The target is the DUF4255 domain-containing protein from unclassified Sphingomonas.

Target sequence: MSTAIATATTALRDMLRSRIAQIAPDLADLLVTTRSPNQARSAYGAPQLNLFLFDVSADRTFRTSDRPEAPEGAMPILGVTLHYLLTAYGPDDDDGELICHRVLGAAMSVMHGSPFVDNAQVGALRINRLEMTALEMATLWSSLQMPYQLSAAYAVGVVTIENP

Starting binder, a minibinder of 79 residues: SDEEEERDLRADVRQLRRLVAELERHLEQAKARVAANGGGDPQAVQDFESIKRFLGRAVDELARRIRELEEVQERRRRQ

Structure prediction before any mutation:
Amino acid sequence: MSTAIATATTALRDMLRSRIAQIAPDLADLLVTTRSPNQARSAYGAPQLNLFLFDVSADRTFRTSDRPEAPEGAMPILGVTLHYLLTAYGPDDDDGELICHRVLGAAMSVMHGSPFVDNAQVGALRINRLEMTALEMATLWSSLQMPYQLSAAYAVGVVTIENP
Amino acid sequence: SDEEEERDLRADVRQLRRLVAELERHLEQAKARVAANGGGDPQAVQDFESIKRFLGRAVDELARRIRELEEVQERRRRQ
């Protein structure tokens, strides 16, 4: 079984931790989590960036013609695009909302300043802003059973999924 | 059916109203951050403008869904 999706998520998390620390040293100890927002939100009160994989989409531009010399009987390769939601949390007080604005801004700067993430197992993955409509965003947060939190969505791919 | 359409539109309107309320709160805090630095923090200004743009889109989408809901409700009233 492929571990490509988990590897991509880990690579993106580690890139965010590293590069945010570089551009904002006061955020060097920022907690970067990958669980769902409702599970990641804690009573700790520390600044946190949450990287949540909320959708996996087949990449229709990835075709079997990319393998014209494939052996007879070879299994098709599935290409997917990963949709992530970046959400920032701050302390549970009035100043916490301003801290979450700071954290989210830093994370977005990293994502836009580095249009790909590299990893030896999954290769170079392209990072693009995923523009969500207001209804799509509202529906996503409703499905999480949480009030809307300021967030930004990104598409990362293409990740290939191969049979073993 | 018109009944299912009305139910779905009512849910859409509720969800968008909640989003708008949360965005308004974030916008006020972003505005306060801009004011605290006298407009001299470019990141704070960019954050404020981004939230303002998204709020505008959310309000526009909400208005559109309210009009659709009113149209469905009027159709059902005439039946």
């Amino acid at each position: 079984m492929s571990t490509a999706i988990a590897t991509a998520t880990t690579a993106l998390r580690d890139m965010l931790r590293s590069r945010i620390a570089q551009i904002a040293p006061d955020l060097a100890d920022l907690l970067v989590t990958t669980r769902s927002p409702n599970q990641a939100r804690s009573a700790y009160g520390a600044p946190q960036l949450n990287l949540f994989l909320f959708d996996v989409s087949a990449d229709r531009t990835f075709r079997t013609s990319d393998r014209p010399e494939a052996p007879e009987g070879a299994m098709p390769i599935l290409g997917v695009t990963l949709h992530y939601l970046l959400t920032a949390y701050g302390p549970d007080d009035d100043d916490g909302e301003l801290i979450c604005h700071r954290v989210l801004g830093a994370a977005m700067s990293v994502m836009h300043g580095s249009p790909f993430v590299d990893n030896a197992q999954v290769g170079a993955l392209r990072i693009n802003r995923l523009e969500m409509t207001a209804l799509e965003m509202a529906t996503l947060w409703s499905s999480l059973q949480m009030p809307y939190q300021l967030s930004a969505a990104y598409a990362v791919g293409v990740v290939t999924i191969e049979n073993p | 059916s018109d009944e299912e359409e009305e139910r779905d539109l009512r849910a859409d309107v509720r969800q968008l109203r909640r989003l708008v309320a949360e965005l308004e709160r974030h916008l006020e805090q972003a505005k306060a951050r801009v004011a605290a630095n006298g407009g001299g923090d470019p990141q704070a200004v960019q954050d404020f403008e981004s939230i303002k743009r998204f709020l505008g889109r959310a309000v526009d989408e909400l208005a559109r869904r309210i009009r659709e809901l009113e149209e469905v409700q009027e159709r059902r009233r005439r039946q």

The structures described here are computed models, and each verdict of better or worse comes from predicted interface scores, not from measured affinities.

## Mutant 1: Glu22Val and Asp47Ile

After Glu22Val and Asp47Ile, the binder is predicted to hold on to the target more loosely than the reference does, the reference here being the starting design. In that design, Glu22 on the binder's first helix lies against the target's Tyr148, while Asp47 on the second helix makes only slight contact with the target's His101. The model of the mutant is too uncertain to show what replaces these contacts. One plausible reason for the loss is that valine is shorter than glutamate and covers less of the tyrosine, but the two mutations are not separated. The reference stays as it is.

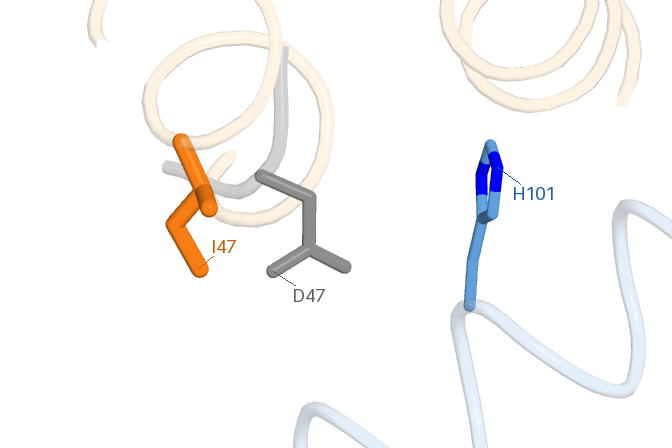
Asp47Ile laid onto the earlier design's pose, with the old side chain in gray, the new one in orange and the target's His101 in blue. These views use one predicted model apiece and draw its polar contacts as dashes; the text follows the consensus of the predictions, so the two can differ.

## Mutant 2: Gln29Lys, Gln43Asn and Asp47Ile

After Gln29Lys, Gln43Asn and Asp47Ile, the binder is predicted to show a loss in affinity relative to the reference. In the reference, Gln29 on helix 1 rests on the target's Glu97. On helix 2, Gln43 grazes the target's Gly105 and Ser109, and Asp47 grazes His101. The new pose is not reliable enough to read. By charge alone, a lysine near Glu97 might be expected to help, so the contacts do not explain this result. The reference is unchanged.

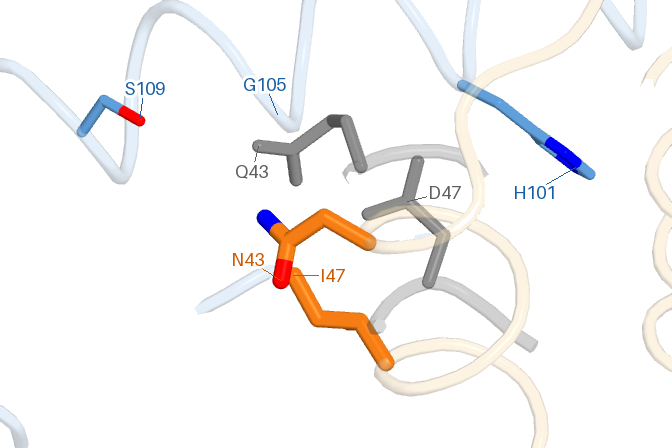
Asp47Ile and Gln43Asn laid onto the earlier design's pose, with the target's His101, Gly105 and Ser109.

## Mutant 3: Asp12Asn, Gln15Glu and Arg57Lys

Taken together, Asp12Asn, Gln15Glu and Arg57Lys appear, in the predictions, to disfavor binding. Of the three binder residues, Gln15 has the most to lose: in the reference it hydrogen-bonds to the target's Thr139 and Ser142. Nearby on helix 1, Asp12 packs against the target's Leu135, and on helix 2 Arg57 lightly touches Glu131 and Met132. The mutant's own contacts cannot be trusted. Gln15Glu puts a negative charge where a neutral amide had been bonding, which may contribute, though the other two mutations could share the blame. The reference stands.

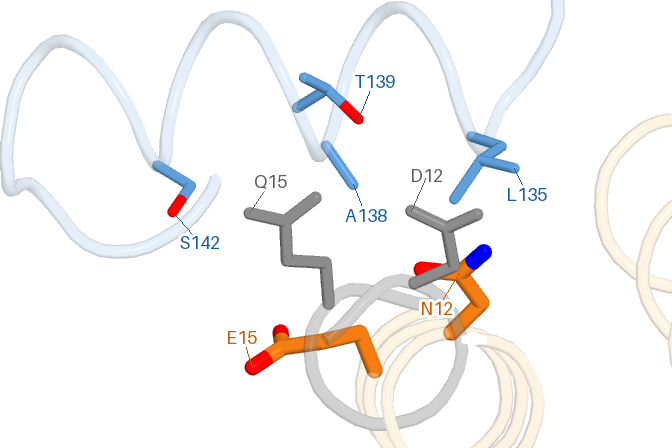
Gln15Glu and Asp12Asn, with the target's Leu135, Ala138, Thr139 and Ser142.

## Mutant 4: Gln43Asn and Asp47Ile

In the Gln43Asn and Asp47Ile variant, the binder's hold on the target is predicted to be weaker. This is the second mutant without Gln29Lys, so the lysine is not needed for a loss. Both altered residues sit on helix 2 and touch the target only lightly in the reference, Gln43 at Gly105 and Ser109, Asp47 at His101. With no dependable pose for the mutant, the contacts offer no clear reason. The reference is retained.

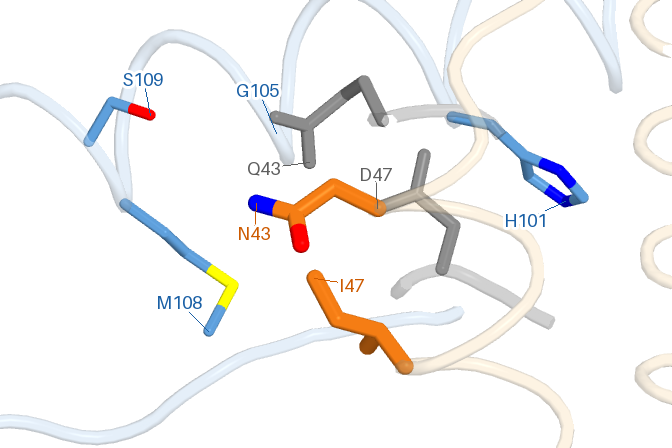
Asp47Ile and Gln43Asn laid onto the earlier design's pose, with the target's His101, Gly105, Met108 and Ser109.

## Mutant 5: Asp8Arg, Glu28Gln and Arg57Lys

If Asp8Arg, Glu28Gln and Arg57Lys are engineered into this binder, the target is predicted to find it a looser partner. Asp8 and Glu28, both on helix 1, have no lasting contact with the target in the reference. Only Arg57 does, brushing the target's Glu131 and Met132. Lysine keeps the positive charge but has fewer hydrogen-bonding groups than arginine, which may matter beside Glu131. The mutant's pose is uncertain, and the three mutations remain entangled. The reference does not change.

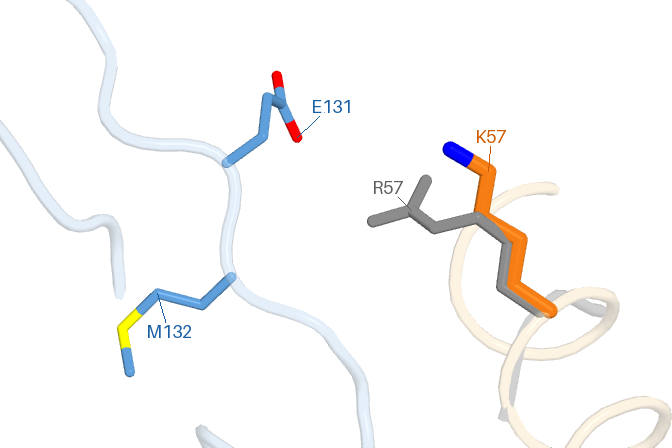
Arg57Lys laid onto the earlier design's pose, with the target's Glu131 and Met132.

## Mutant 6: Asp47Ile and Leu55Lys

Carrying Asp47Ile and Leu55Lys, the binder is probably a far stronger binder than the reference, according to the predictions. Ile47 now packs against the target's Leu104, where Asp47 had merely skimmed His101, and the binder's Gln46 gains a hydrogen bond to the target's Ser109. Some contacts disappear: Gln15 to Thr139, Leu19 to Ala138 and Glu22 to Tyr148. A greasy side chain suits a leucine better than a charged one does, a likely part of the gain. Yet Asp47Ile also appears in three losing mutants that lack Leu55Lys. Residue 55 has no steady target contact before or after, so its role is unexplained. Both mutations are carried forward in the new reference.

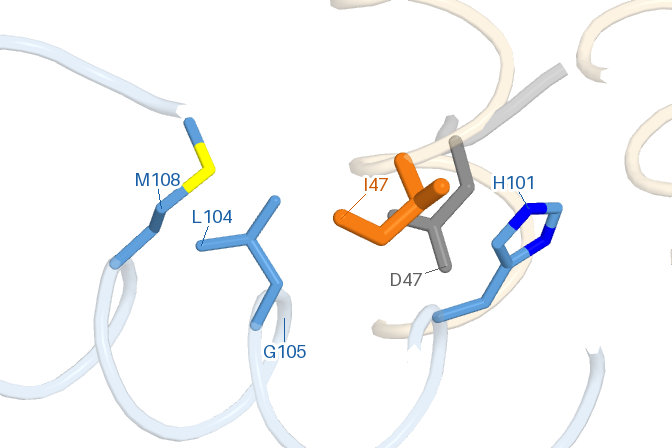
Asp47Ile, with the target's His101, Leu104, Gly105 and Met108.

## Mutant 7: Gln15Lys and Glu61Ala

After Gln15Lys and Glu61Ala, the binder is predicted to hold on to the target far more loosely than the reference does. In the reference, Gln15 packs on the target's Leu135. Glu61, on helix 2, uses its side chain to hydrogen-bond to the target's backbone at Ala134 and Leu135. Alanine cannot make those side-chain bonds, and lysine brings a charge up to a leucine; either could hurt, and the mutant's unclear pose does not say which does. The reference stays.

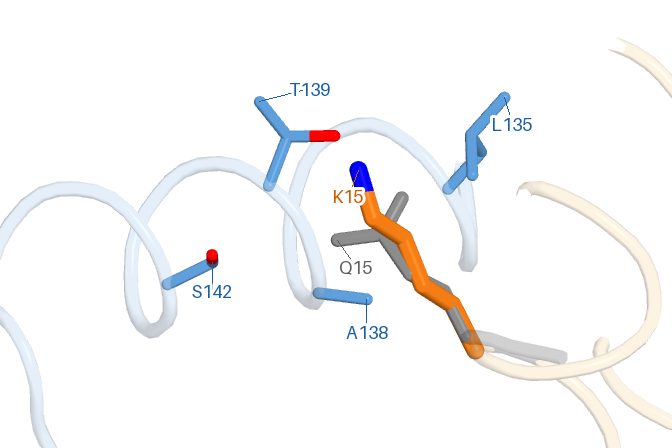
Gln15Lys laid onto the earlier design's pose, with the target's Leu135, Ala138, Thr139 and Ser142.

## Mutant 8: Leu19Tyr, Leu23Ile and Ile47Leu

After Leu19Tyr, Leu23Ile and Ile47Leu, the binder is predicted to show a large loss in affinity relative to the reference. All three reference residues make greasy contacts: Leu19 with the target's Ala134 and Tyr148, Leu23 with Tyr148, and Ile47 with Leu104. The replacements are also largely hydrophobic, so shape rather than polarity may be at issue, with tyrosine the biggest change in size. No trustworthy pose exists to test that idea. The reference is kept.

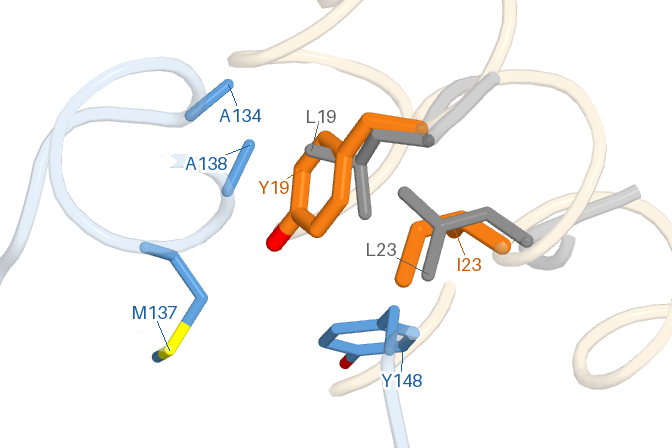
Leu19Tyr and Leu23Ile, with the target's Ala134, Met137, Ala138 and Tyr148.

## Mutant 9: Gln15Leu and Leu19Tyr

Taken together, Gln15Leu and Leu19Tyr appear, in the predictions, to disfavor binding. This time the pose is readable. Tyr19 touches more of the target than Leu19 did, adding Met137 and Ala138 to Ala134 and Tyr148. Leu15, however, has only faint contact with Leu135, Ala138, Thr139 and Ser142, and the binder's Phe54 leaves Ala134 and Met137 for Leu150. The bulk of the tyrosine may displace neighbors, so that more contact at one residue does not mean a better interface. The reference is unchanged.

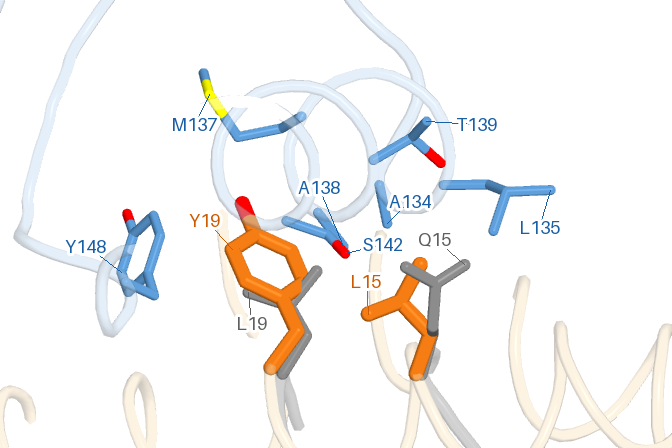
Leu19Tyr and Gln15Leu, with the target's Ala134, Leu135, Met137, Ala138, Thr139, Ser142 and Tyr148.

## Mutant 10: Ile47Asp and Ser50Asn

In the Ile47Asp and Ser50Asn variant, the binder's hold on the target is predicted to be much weaker. Ile47 gives up its packing on the target's Leu104, and Asp47 only grazes His101, Arg102 and Gly105. Asn50 does pack on Met108, where Ser50 had slight contact, but Gln46 loses its hydrogen bond to Ser109. Phe54 also shifts, from Ala134 and Met137 to Met108 and Leu150. Swapping a greasy side chain for a charged one at position 47 probably costs packing, although Ser50Asn is not ruled out as a cause. The reference stands.

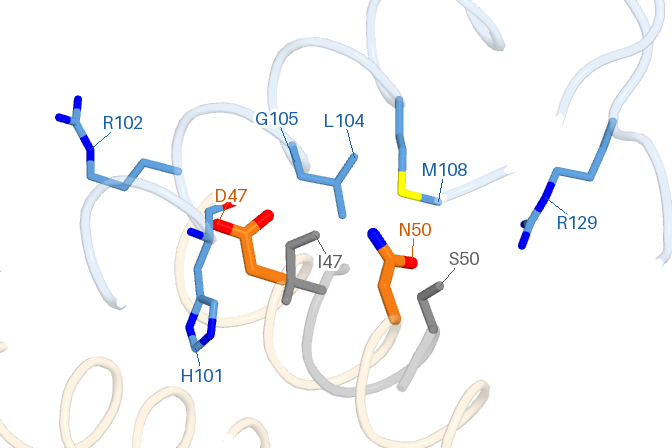
Ile47Asp and Ser50Asn, with the target's His101, Arg102, Leu104, Gly105, Met108 and Arg129.

## Mutant 11: Leu19Ile and Gln29Phe

If Leu19Ile and Gln29Phe are engineered into this binder, the target is predicted to find it a tighter partner. Ile19 keeps the contacts with the target's Ala134 and Tyr148 and adds Ala138. Phe29 spreads from Glu97 to Leu98 and His101 as well. The likely benefit is a larger hydrophobic, aromatic surface at position 29, but the two mutations arrive together and cannot be ranked. Both go into the new reference.

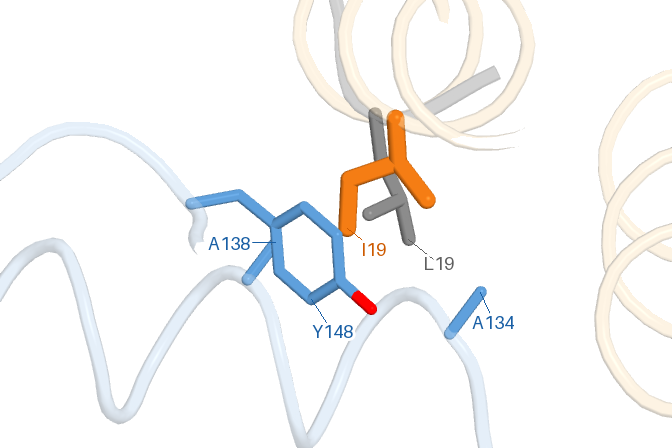
Leu19Ile, with the target's Ala134, Ala138 and Tyr148.

## Mutant 12: Glu22Ser, Ala30Lys and Arg33Gln

Carrying Glu22Ser, Ala30Lys and Arg33Gln, the binder is probably a far weaker binder than the reference, as the predictions have it. All three sit on helix 1. In the reference, Glu22 packs on the target's Tyr148, Ala30 just meets His101, and Arg33 packs on Leu98 despite lying near the like-charged Arg102. Serine is much shorter than glutamate and may not cover Tyr148, but the pose is unclear and the three effects are not separated. The reference remains.

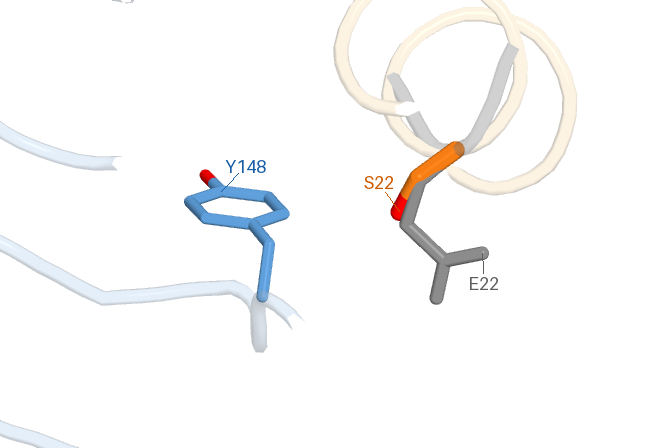
Glu22Ser laid onto the earlier design's pose, with the target's Tyr148.

## Mutant 13: Gln43Asn, Ile47Val and Arg65Ile

After Gln43Asn, Ile47Val and Arg65Ile, the binder is predicted to hold on to the target more tightly than the reference does. Asn43 exchanges packing on the target's Ala106 for packing on Gly105 and a side-chain hydrogen bond to the backbone of Arg102. Val47 packs on His101 instead of Leu104. Near the end of helix 2, Ile65 packs on Leu135, which Arg65 had scarcely met. A greasy residue against that leucine is a sensible source of gain, though the share of each mutation is unknown. All three are carried into the new reference.

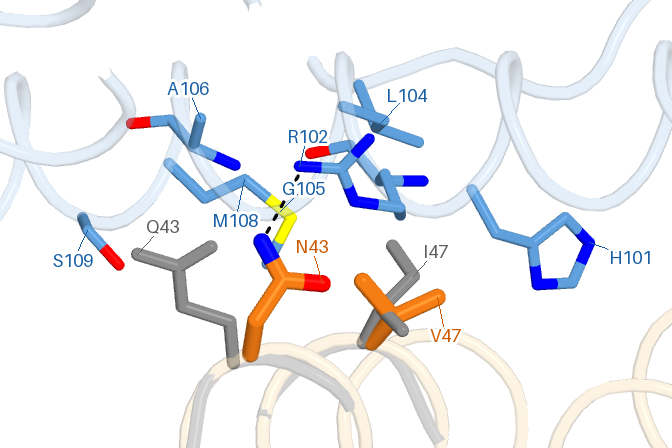
Gln43Asn and Ile47Val, with the target's His101, Arg102, Leu104, Gly105, Ala106, Met108 and Ser109.

## Mutant 14: Phe29Leu and Glu61Ser

After Phe29Leu and Glu61Ser, the binder is predicted to show a loss in affinity relative to the reference. Leu29 keeps only Glu97 of the three target residues that Phe29 covers, losing Leu98 and His101. Ser61 has no steady contact, so the hydrogen bonds to the backbone of Ala134 and Leu135 are gone. Elsewhere, the binder's His26 loses its hydrogen bond to Glu97. Both new side chains are smaller, which probably explains the lost reach, but not which one matters more. The reference stays.

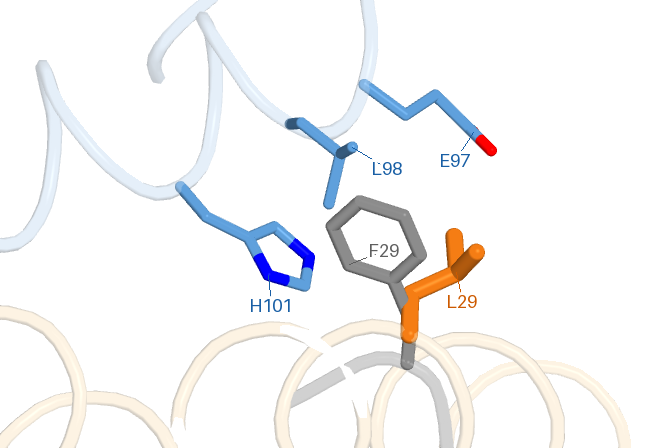
Phe29Leu, with the target's Glu97, Leu98 and His101.

## Mutant 15: Ile19Thr and Glu61Lys

Taken together, Ile19Thr and Glu61Lys appear, in the predictions, to disfavor binding strongly. Ile19 packs on the target's Ala134, Ala138 and Tyr148 in the reference, and Glu61 bonds to the backbone of Ala134 and Leu135. Threonine is more polar than isoleucine, and lysine reverses the charge of glutamate; either may be unwelcome here. The mutant's pose is too doubtful to divide the blame. The reference is not replaced.

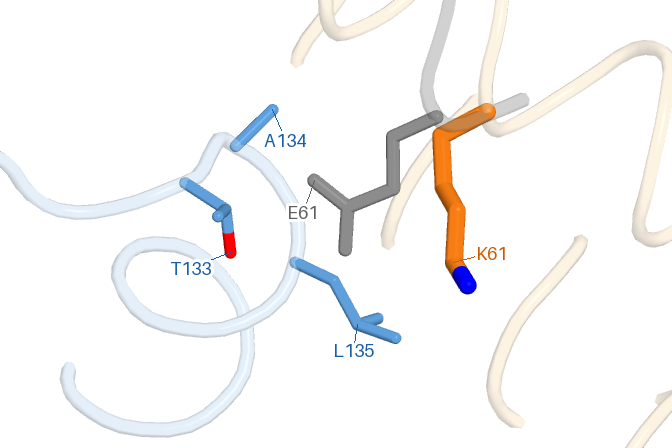
Glu61Lys, with the target's Thr133, Ala134 and Leu135.

## The best design and what the target wants

The best design is the mutant that brought in Gln43Asn, Ile47Val and Arg65Ile, on top of Leu55Lys, Leu19Ile and Gln29Phe. It is predicted to be far better than the starting design.

Final sequence: SDEEEERDLRADVRQLRRIVAELERHLEFAKARVAANGGGDPNAVQVFESIKRFKGRAVDELARIIRELEEVQERRRRQ

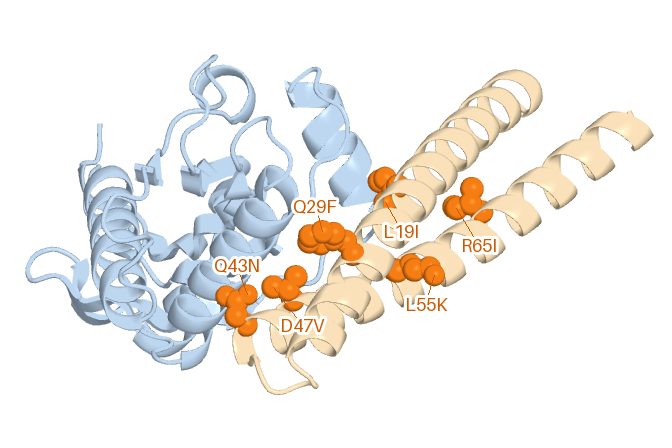
The whole final complex, with the target in pale blue, the binder in pale orange and the side chains that differ from the start as orange spheres.

The predictions favor a binder whose first helix lays a greasy strip along the target. Position 19 wants a compact aliphatic residue, leucine or better isoleucine, against Ala134, Ala138 and Tyr148; tyrosine and threonine appear only in losing mutants. Position 29 seems to want a broad aromatic, since phenylalanine reaches Leu98 and His101 where leucine does not. Position 22 is best left as glutamate, whose length covers Tyr148, and position 15 as neutral, polar glutamine, since glutamate, lysine and leucine all accompany losses.

On the second helix, Glu61 looks like an anchor: alanine, serine and lysine all coincide with weaker predictions. Arg57 pairs with the target's Glu131 in the final model, and lysine there appears only in losses. Position 47 favors isoleucine or valine over aspartate, but isoleucine succeeds only alongside Leu55Lys, so context counts. The same caution covers Asn43, which appears in two losses before its one gain. Ile65 suits Leu135, on the evidence of a single mutant.

What to avoid is charge against the greasy patches, short side chains where reach is needed, and excess bulk at position 19. Because no mutation is ever tested alone, each of these lessons is a leaning and not a proof.